Q: What surface does this minibinder cover on its target, a carrier domain-containing protein from Pseudomonas?

The target sequence is MVDVVVMKQMIKLEIETVIVAILADKLVVDVDAVTSSARLVEDLGADSLNFLDIALEINCVLGIELPPEGLASIRNVEDLYRVVHQAIAQASV

The 92-residue starting binder is SLLEIKVLREIIEALKKAKSKAVDIFEKYVKLARKLGLQRLVIFFVIDKKEAEDKLGEPGITEKEKDQVVDHIISLNERLLKQVEKEEAANN

Backbone model:
Amino acid sequence: MVDVVVMKQMIKLEIETVIVAILADKLVVDVDAVTSSARLVEDLGADSLNFLDIALEINCVLGIELPPEGLASIRNVEDLYRVVHQAIAQASV
Amino acid sequence: SLLEIKVLREIIEALKKAKSKAVDIFEKYVKLARKLGLQRLVIFFVIDKKEAEDKLGEPGITEKEKDQVVDHIISLNERLLKQVEKEEAANN
């Protein structure tokens, strides 16, 4: 495959699509509201129970274990993407 | 698990007694949940601790407002406790 970068980008977008679906389902919002800059608490209405449900579902669907301290640092959807991608990369070692 | 129920009941009672001094309670229970391998509770208590630190540390917050923040966090813990109790009842 000539373009490993393009393949990694497609996998990244697939992972982010899964995350958007989980957020929309758990927070009861339209997928269109789940933008990269959307703040989970202020814009999407997340509370601690929502965060727990989201984290557990991500762990289950993606087969990973998100670090709890990383979850505490998340403010917007892009932060969640970053924490998830980092956790996936560490699980591959 | 029954151990999760016990830990949740304990932190709820501790939060009710401590009220505006609750931040130290969360650190204690994060450590306890880690020691006991209760991963769901580690995640939840870490997020509880962050919420408490952010909201209780706001400039100009009154003691009444601090009590309201802690009461909200208590209610979230009580909701999780009910969920875990239902899980245990279904397994037994």

A: It covers a mostly helical patch of leucines, a phenylalanine and a proline, bordered by polar and charged residues. Binder helix 3 lies across target S48, L49, F51, L52 and P68, helix 4 reaches target D47, and helix 2 reaches target E69. All structures and binding changes here are computed, and none is confirmed by measurement. Each mutant is compared with the baseline, the best design so far.

Q: Binder K17, in helix 1, has no steady contact with the target. Is K17G expected to increase affinity?

A: Yes, an increase is expected, and K17G enters the baseline. The glycine makes no contact either, and binder E51 loses a hydrogen bond to target S48, so the contacts don't explain the gain.

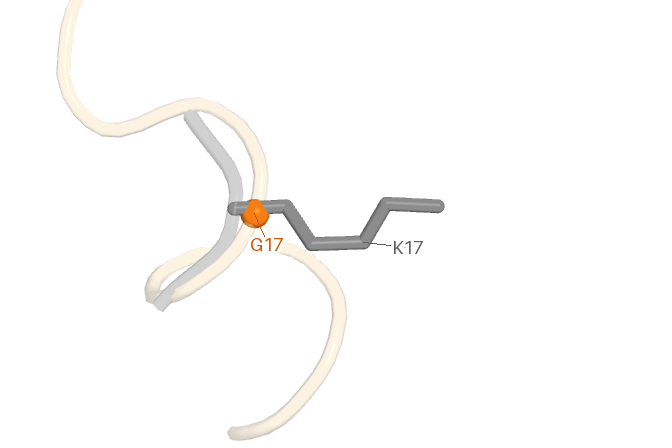
K17G, with the old side chain gray and the new residue orange; target residues, blue in close-ups, are too distant to appear. Each close-up shows one of several predicted models, with close polar atoms joined by dashes; the text counts only contacts that most of the models share.

Q: Binder R34 in helix 2 forms a salt bridge with target E69, and V46 in helix 3 rests on target P68. Does R34G/V46I weaken or strengthen binding?

A: It weakens predicted binding greatly and is dropped. I46 touches target P68 and A72, but G34 touches nothing. The lost bridge, a more flexible helix or the added bulk at 46 could each contribute.

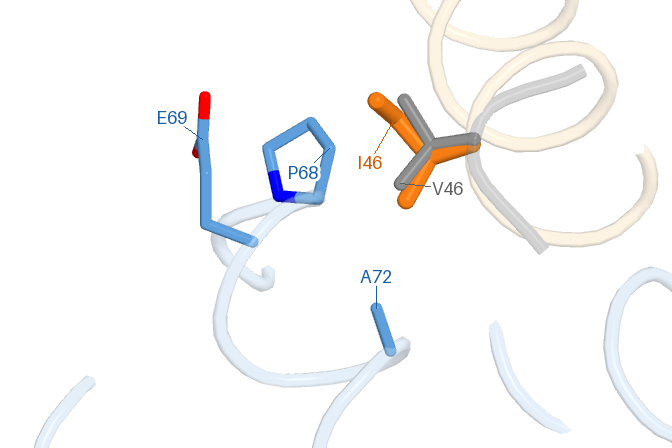
V46I beside target P68, E69 and A72.

Q: Binder L32, in helix 2, makes no lasting target contact. Is L32R an upgrade or a downgrade?

A: A predicted upgrade, and it is kept. The arginine also finds no partner. Extra positive charge may suit this acidic target, but no contact accounts for the result.

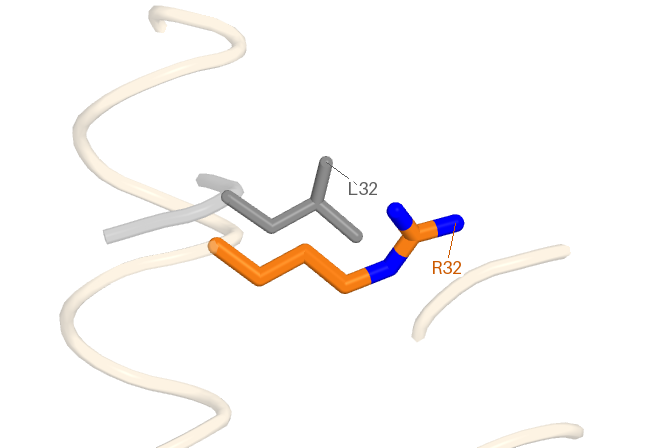
L32R, with no target residue near enough to draw.

Q: Binder K28, in the same helix, is also off the interface. Would K28E make binding worse or better?

A: Neither, by prediction, so K28 stays. The glutamate remains out of contact, and tolerating this reversal suggests that overall charge alone doesn't decide the outcome.

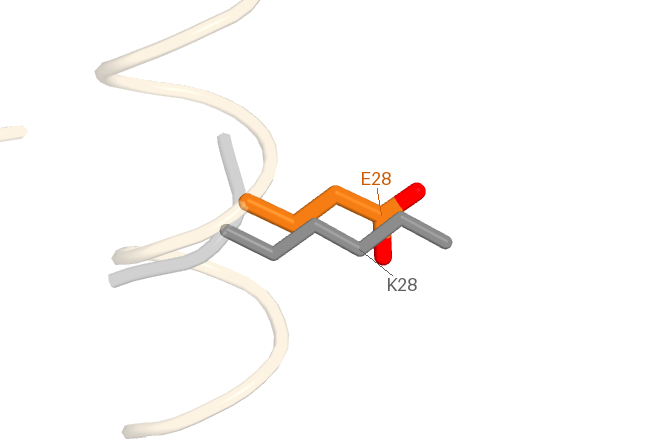
K28E, with no target residue in range.

Q: In helix 3, binder F44 lies against target S48, L49 and L52, and V46 against target P68. Which binds more tightly, F44I/V46M or the baseline?

A: The baseline, by a wide predicted margin. I44 keeps target S48 and L49 but loses L52, while M46 touches target P68 and E69. Reduced cover of the leucine or a poor fit at 46 could be responsible; the pair doesn't separate them.

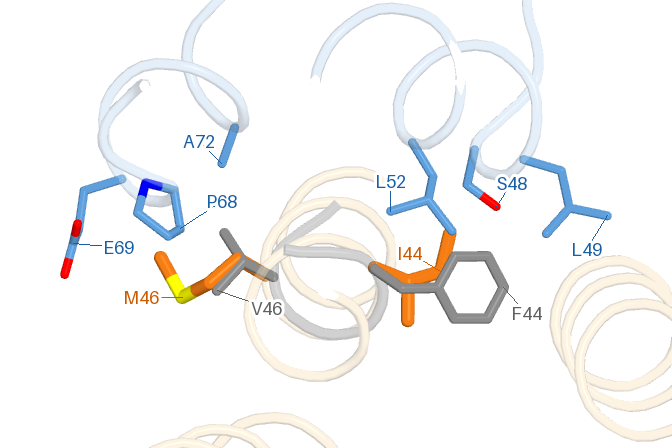
F44I/V46M among target S48, L49, L52, P68 and E69.

Q: Also in helix 3, binder I43 spans target L52 and P68, and K50 leans on target A72. What happens with I43V/K50H?

A: Modelled binding gets much weaker, and neither is kept. V43 retains both partners, and H50 still touches target A72, adding a hydrogen bond to its backbone. Those contacts leave the loss unexplained, though valine may fill the space less well.

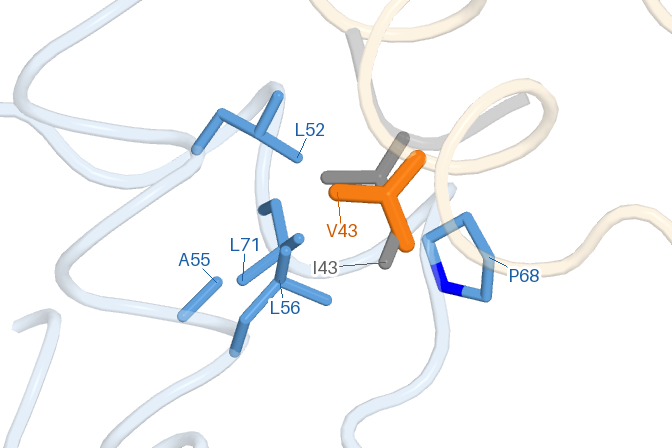
I43V near target L52, A55, P68 and L71.

Q: Binder F44 and, from helix 4, L80 both touch target L49 and L52. Is F44Y/L80M expected to increase affinity?

A: No, a decrease is expected, so the baseline stands. Both positions keep their partners. Binder R40 leaves target L52, while target R75 gains a salt bridge with binder D54 but sits near the like-charged binder K50. The tyrosine hydroxyl may suit the leucines poorly, though L80M could also matter.

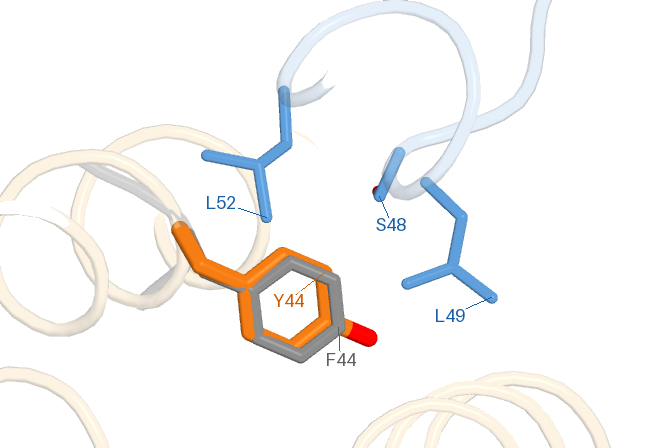
F44Y against target S48, L49 and L52.

Q: Does F44V alone, replacing the ring over target S48, L49 and L52, weaken or strengthen binding?

A: Neither; the prediction is steady, and F44 stays. V44 touches only target L52, which binder L80 lets go. Binder I47 gains target L71 and A72, so repacking may offset the smaller side chain.

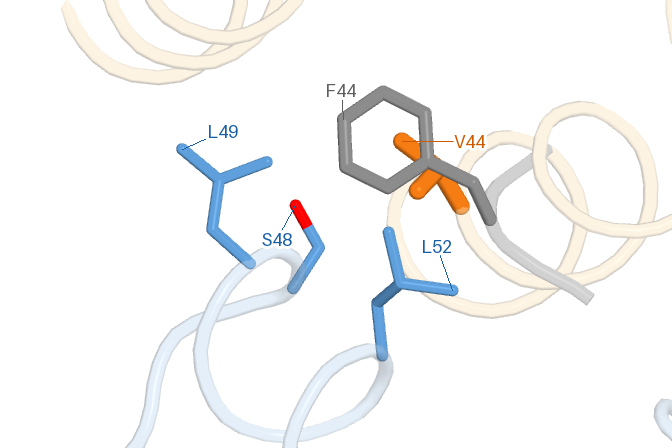
F44V with target S48, L49 and L52.

Q: In helix 3, binder I47 sits on target S48 and F51, while E51 grazes that serine. Is I47F/E51Q an upgrade or a downgrade?

A: A computed downgrade, and it is set aside. F47 keeps the same partners, and Q51 brushes target A46, D47 and S48. Binder I43 and V46 leave target P68 for other residues, and binder R34 loses its salt bridge. The larger ring may displace the helix, although its effect isn't isolated.

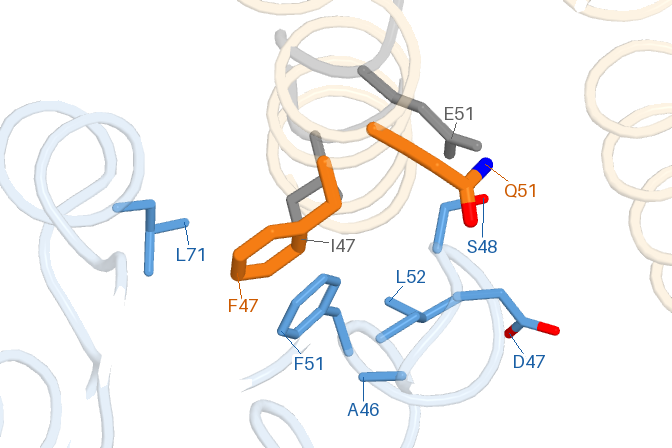
I47F/E51Q near target A46, D47, S48 and F51.

Q: Binder D48, in helix 3, hydrogen-bonds to target S48, which binder E51 only just reaches. Would D48N/E51M make binding worse or better?

A: Better, in the prediction, and both join the baseline. N48 keeps the hydrogen bond, and M51 only skims the serine. Removing negative charge near target D47 may ease repulsion.

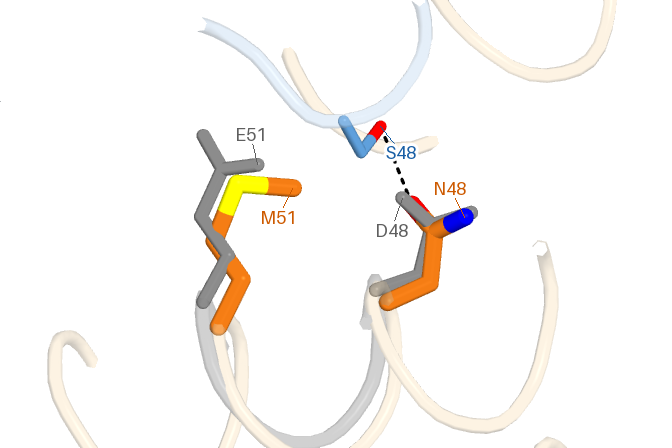
D48N/E51M beside target S48.

Q: Binder M51 now makes that glancing contact with target S48. Which binds more tightly, M51S or the baseline?

A: They are predicted to be equivalent, so M51 remains. Serine makes the same faint contact, while binder Q39 loses its hydrogen bond to target E65. Methionine's bulk therefore seems unnecessary here.

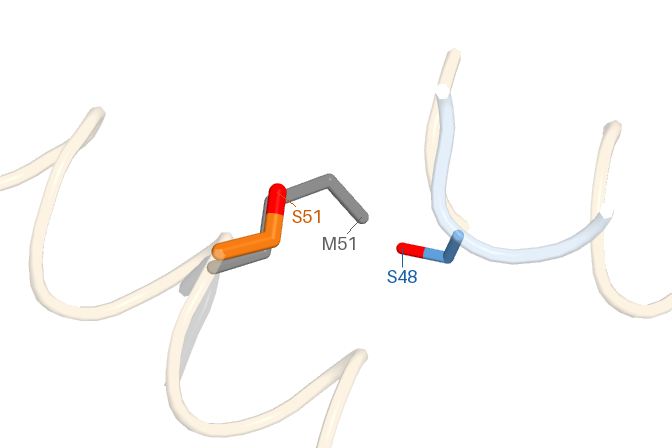
M51S beside target S48.

Q: Binder L76, in helix 4, lies against target D47 and L49. What happens with L76Q?

A: Predicted binding is roughly unchanged, and L76 stays. Q76 hydrogen-bonds to target D47 and S48 but leaves L49. Binder M51 settles against target S48 as binder N48 loses its bond there. The gains and losses plausibly cancel at this polar edge.

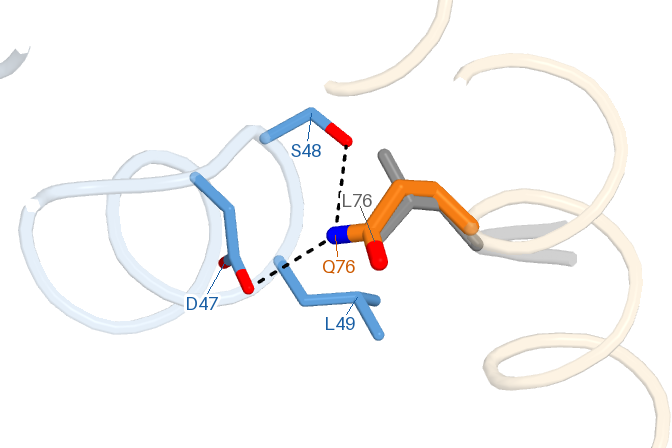
L76Q with target D47, S48 and L49.

Q: Binder N48 hydrogen-bonds to target S48. Is the reversion N48D expected to increase affinity?

A: No change is expected, and N48 is retained. Aspartate makes the same bond. This points to E51M as the source of the earlier gain, probably through removing glutamate, since serine serves about as well at 51.

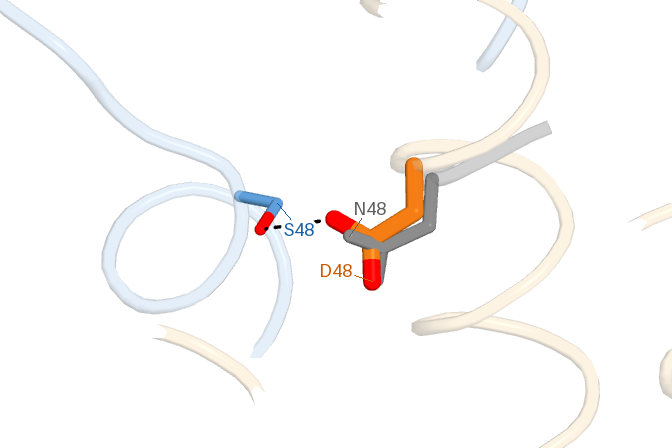
N48D next to target S48.

Q: Binder V46 rests on target P68. Does V46K weaken or strengthen binding?

A: It sharply weakens computed binding and is discarded. K46 still touches the proline and forms a salt bridge with target E69, while binder Q39 loses its bond to target E65. Placing a long, charged side chain against the nonpolar proline probably costs more than the bridge returns. Every mutant that enlarges 46 fares badly, suggesting limited room, though only this one isolates the position.

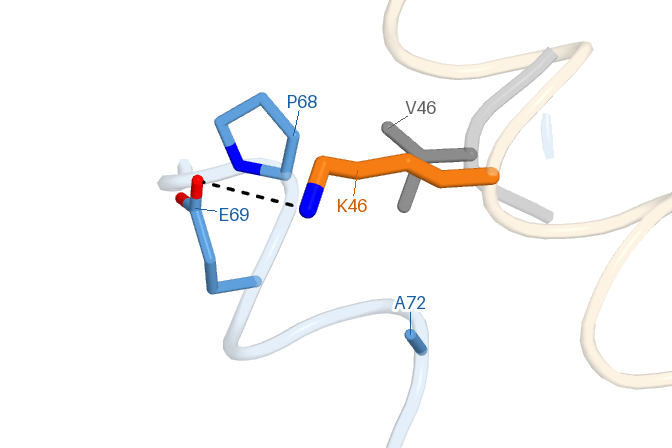
V46K beside target P68, E69 and A72.

Q: With binder F44 covering target S48, L49 and L52, is F44L an upgrade or a downgrade?

A: A predicted downgrade, so F44 stays. L44 touches only target S48; binder L76 also loses target D47, and binder L80 loses target L49. Size alone can't explain it, since valine is tolerated. Valine, however, keeps target L52 and comes with new packing by binder I47, which may be the difference.

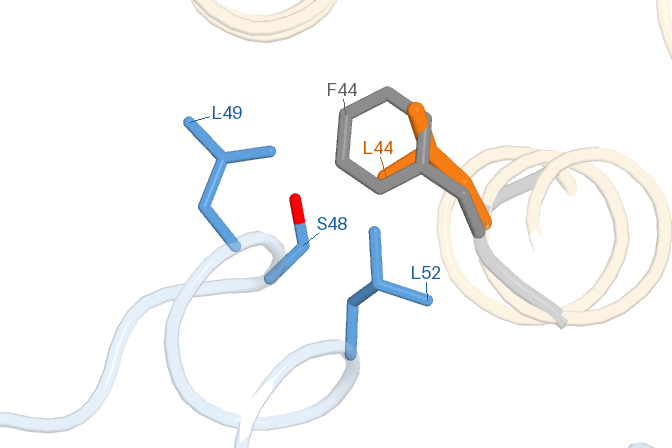
F44L with target S48, L49 and L52.

Q: Binder R79, in helix 4, forms a salt bridge with target D47 and touches target L49. Would R79W make binding worse or better?

A: Neither, as modelled, and R79 remains. Tryptophan keeps the leucine contact without the bridge, while binder M51 closes onto target D47 and S48. The bridge appears replaceable, perhaps because that packing compensates.

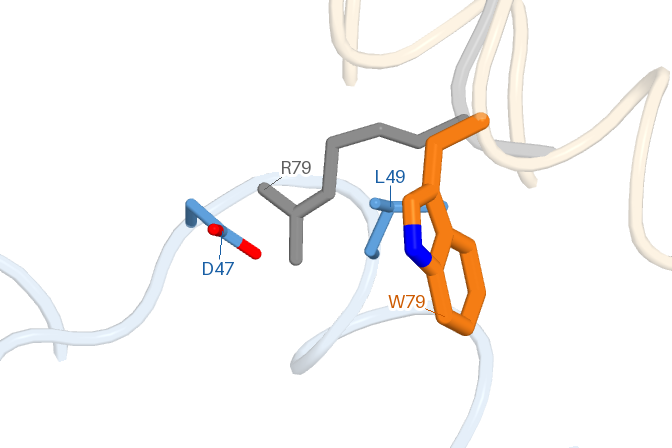
R79W near target D47 and L49.

Q: Binder R40, in helix 3, lies along target L52 and L56. Which binds more tightly, R40I or the baseline?

A: The predictions look equivalent, so the baseline holds. I40 touches only target L52, binder R79 loses its salt bridge, and binder M51 packs against target D47 and S48. Arginine probably contributes through its hydrocarbon stem, which isoleucine can partly mimic.

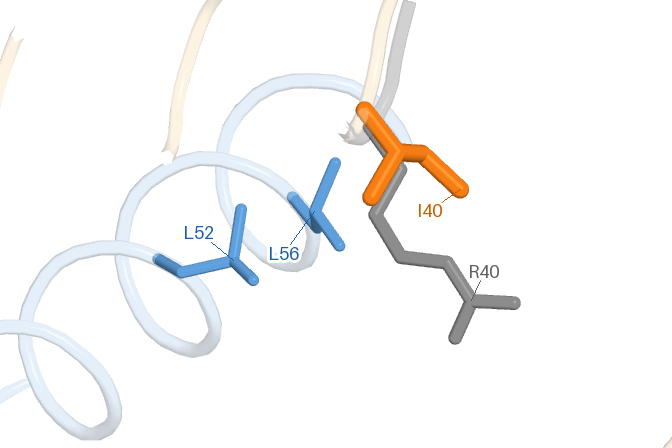
R40I against target L52 and L56.

Q: Binder F44 still meets target S48, L49 and L52. What happens with F44Y on its own?

A: Predicted binding gets far weaker, and the mutant is dropped. Tyrosine keeps those partners, but binder N48 loses its hydrogen bond to target S48. The added hydroxyl may be costly to bury beside the leucines, or may disturb the neighboring bond.

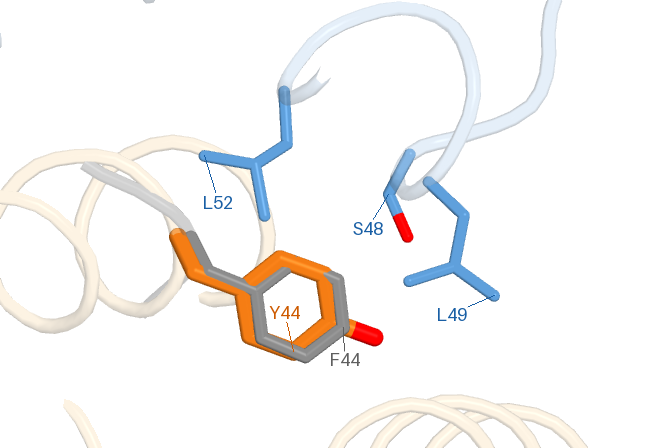
F44Y beside target S48, L49 and L52.

Q: In this baseline, binder I43 touches target L52. Is I43L expected to increase affinity?

A: No change is expected, so I43 stays. L43 reaches target L52, P68 and L71, and binder I47 and M51 gain packing too. Leucine seems an equivalent nonpolar filler; more contacts need not mean tighter predicted binding.

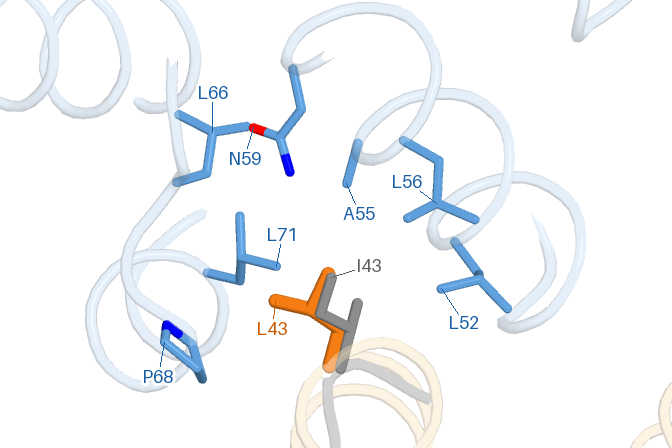
I43L among target L52, A55, P68 and L71.

Q: Which design is best overall?

A: The one carrying K17G/L32R/D48N/E51M. It is predicted to bind far better than the start, and its interface is modelled with confidence.

Its sequence is SLLEIKVLREIIEALKGAKSKAVDIFEKYVKRARKLGLQRLVIFFVINKKMAEDKLGEPGITEKEKDQVVDHIISLNERLLKQVEKEEAANN

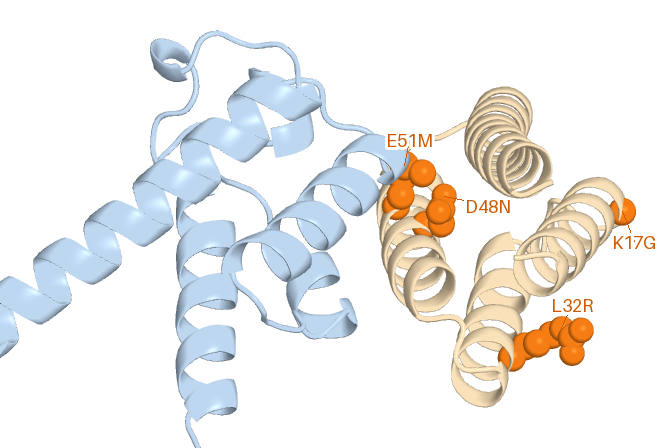
The final complex, with the target pale blue, the binder pale orange and side chains that differ from the start as orange spheres.

Q: What does this target want from a binder?

A: The predictions favor a nonpolar face on helix 3 over target L49, F51, L52 and P68. On the binder, that means isoleucine or leucine at 43, phenylalanine at 44 with valine tolerated, and compact valine at 46. They also favor keeping binder I47 and the bridge from binder R34 to target E69, though that evidence comes from paired mutations.

Near target D47 and S48, they favor an uncharged residue at binder 51 and accept asparagine or aspartate at 48. Binder positions 40, 76 and 79 each tolerate a quite different side chain, while G17 and R32 help for reasons the contacts don't reveal. The predictions argue against tyrosine or leucine at 44 and lysine at 46, even though the lysine gains a salt bridge.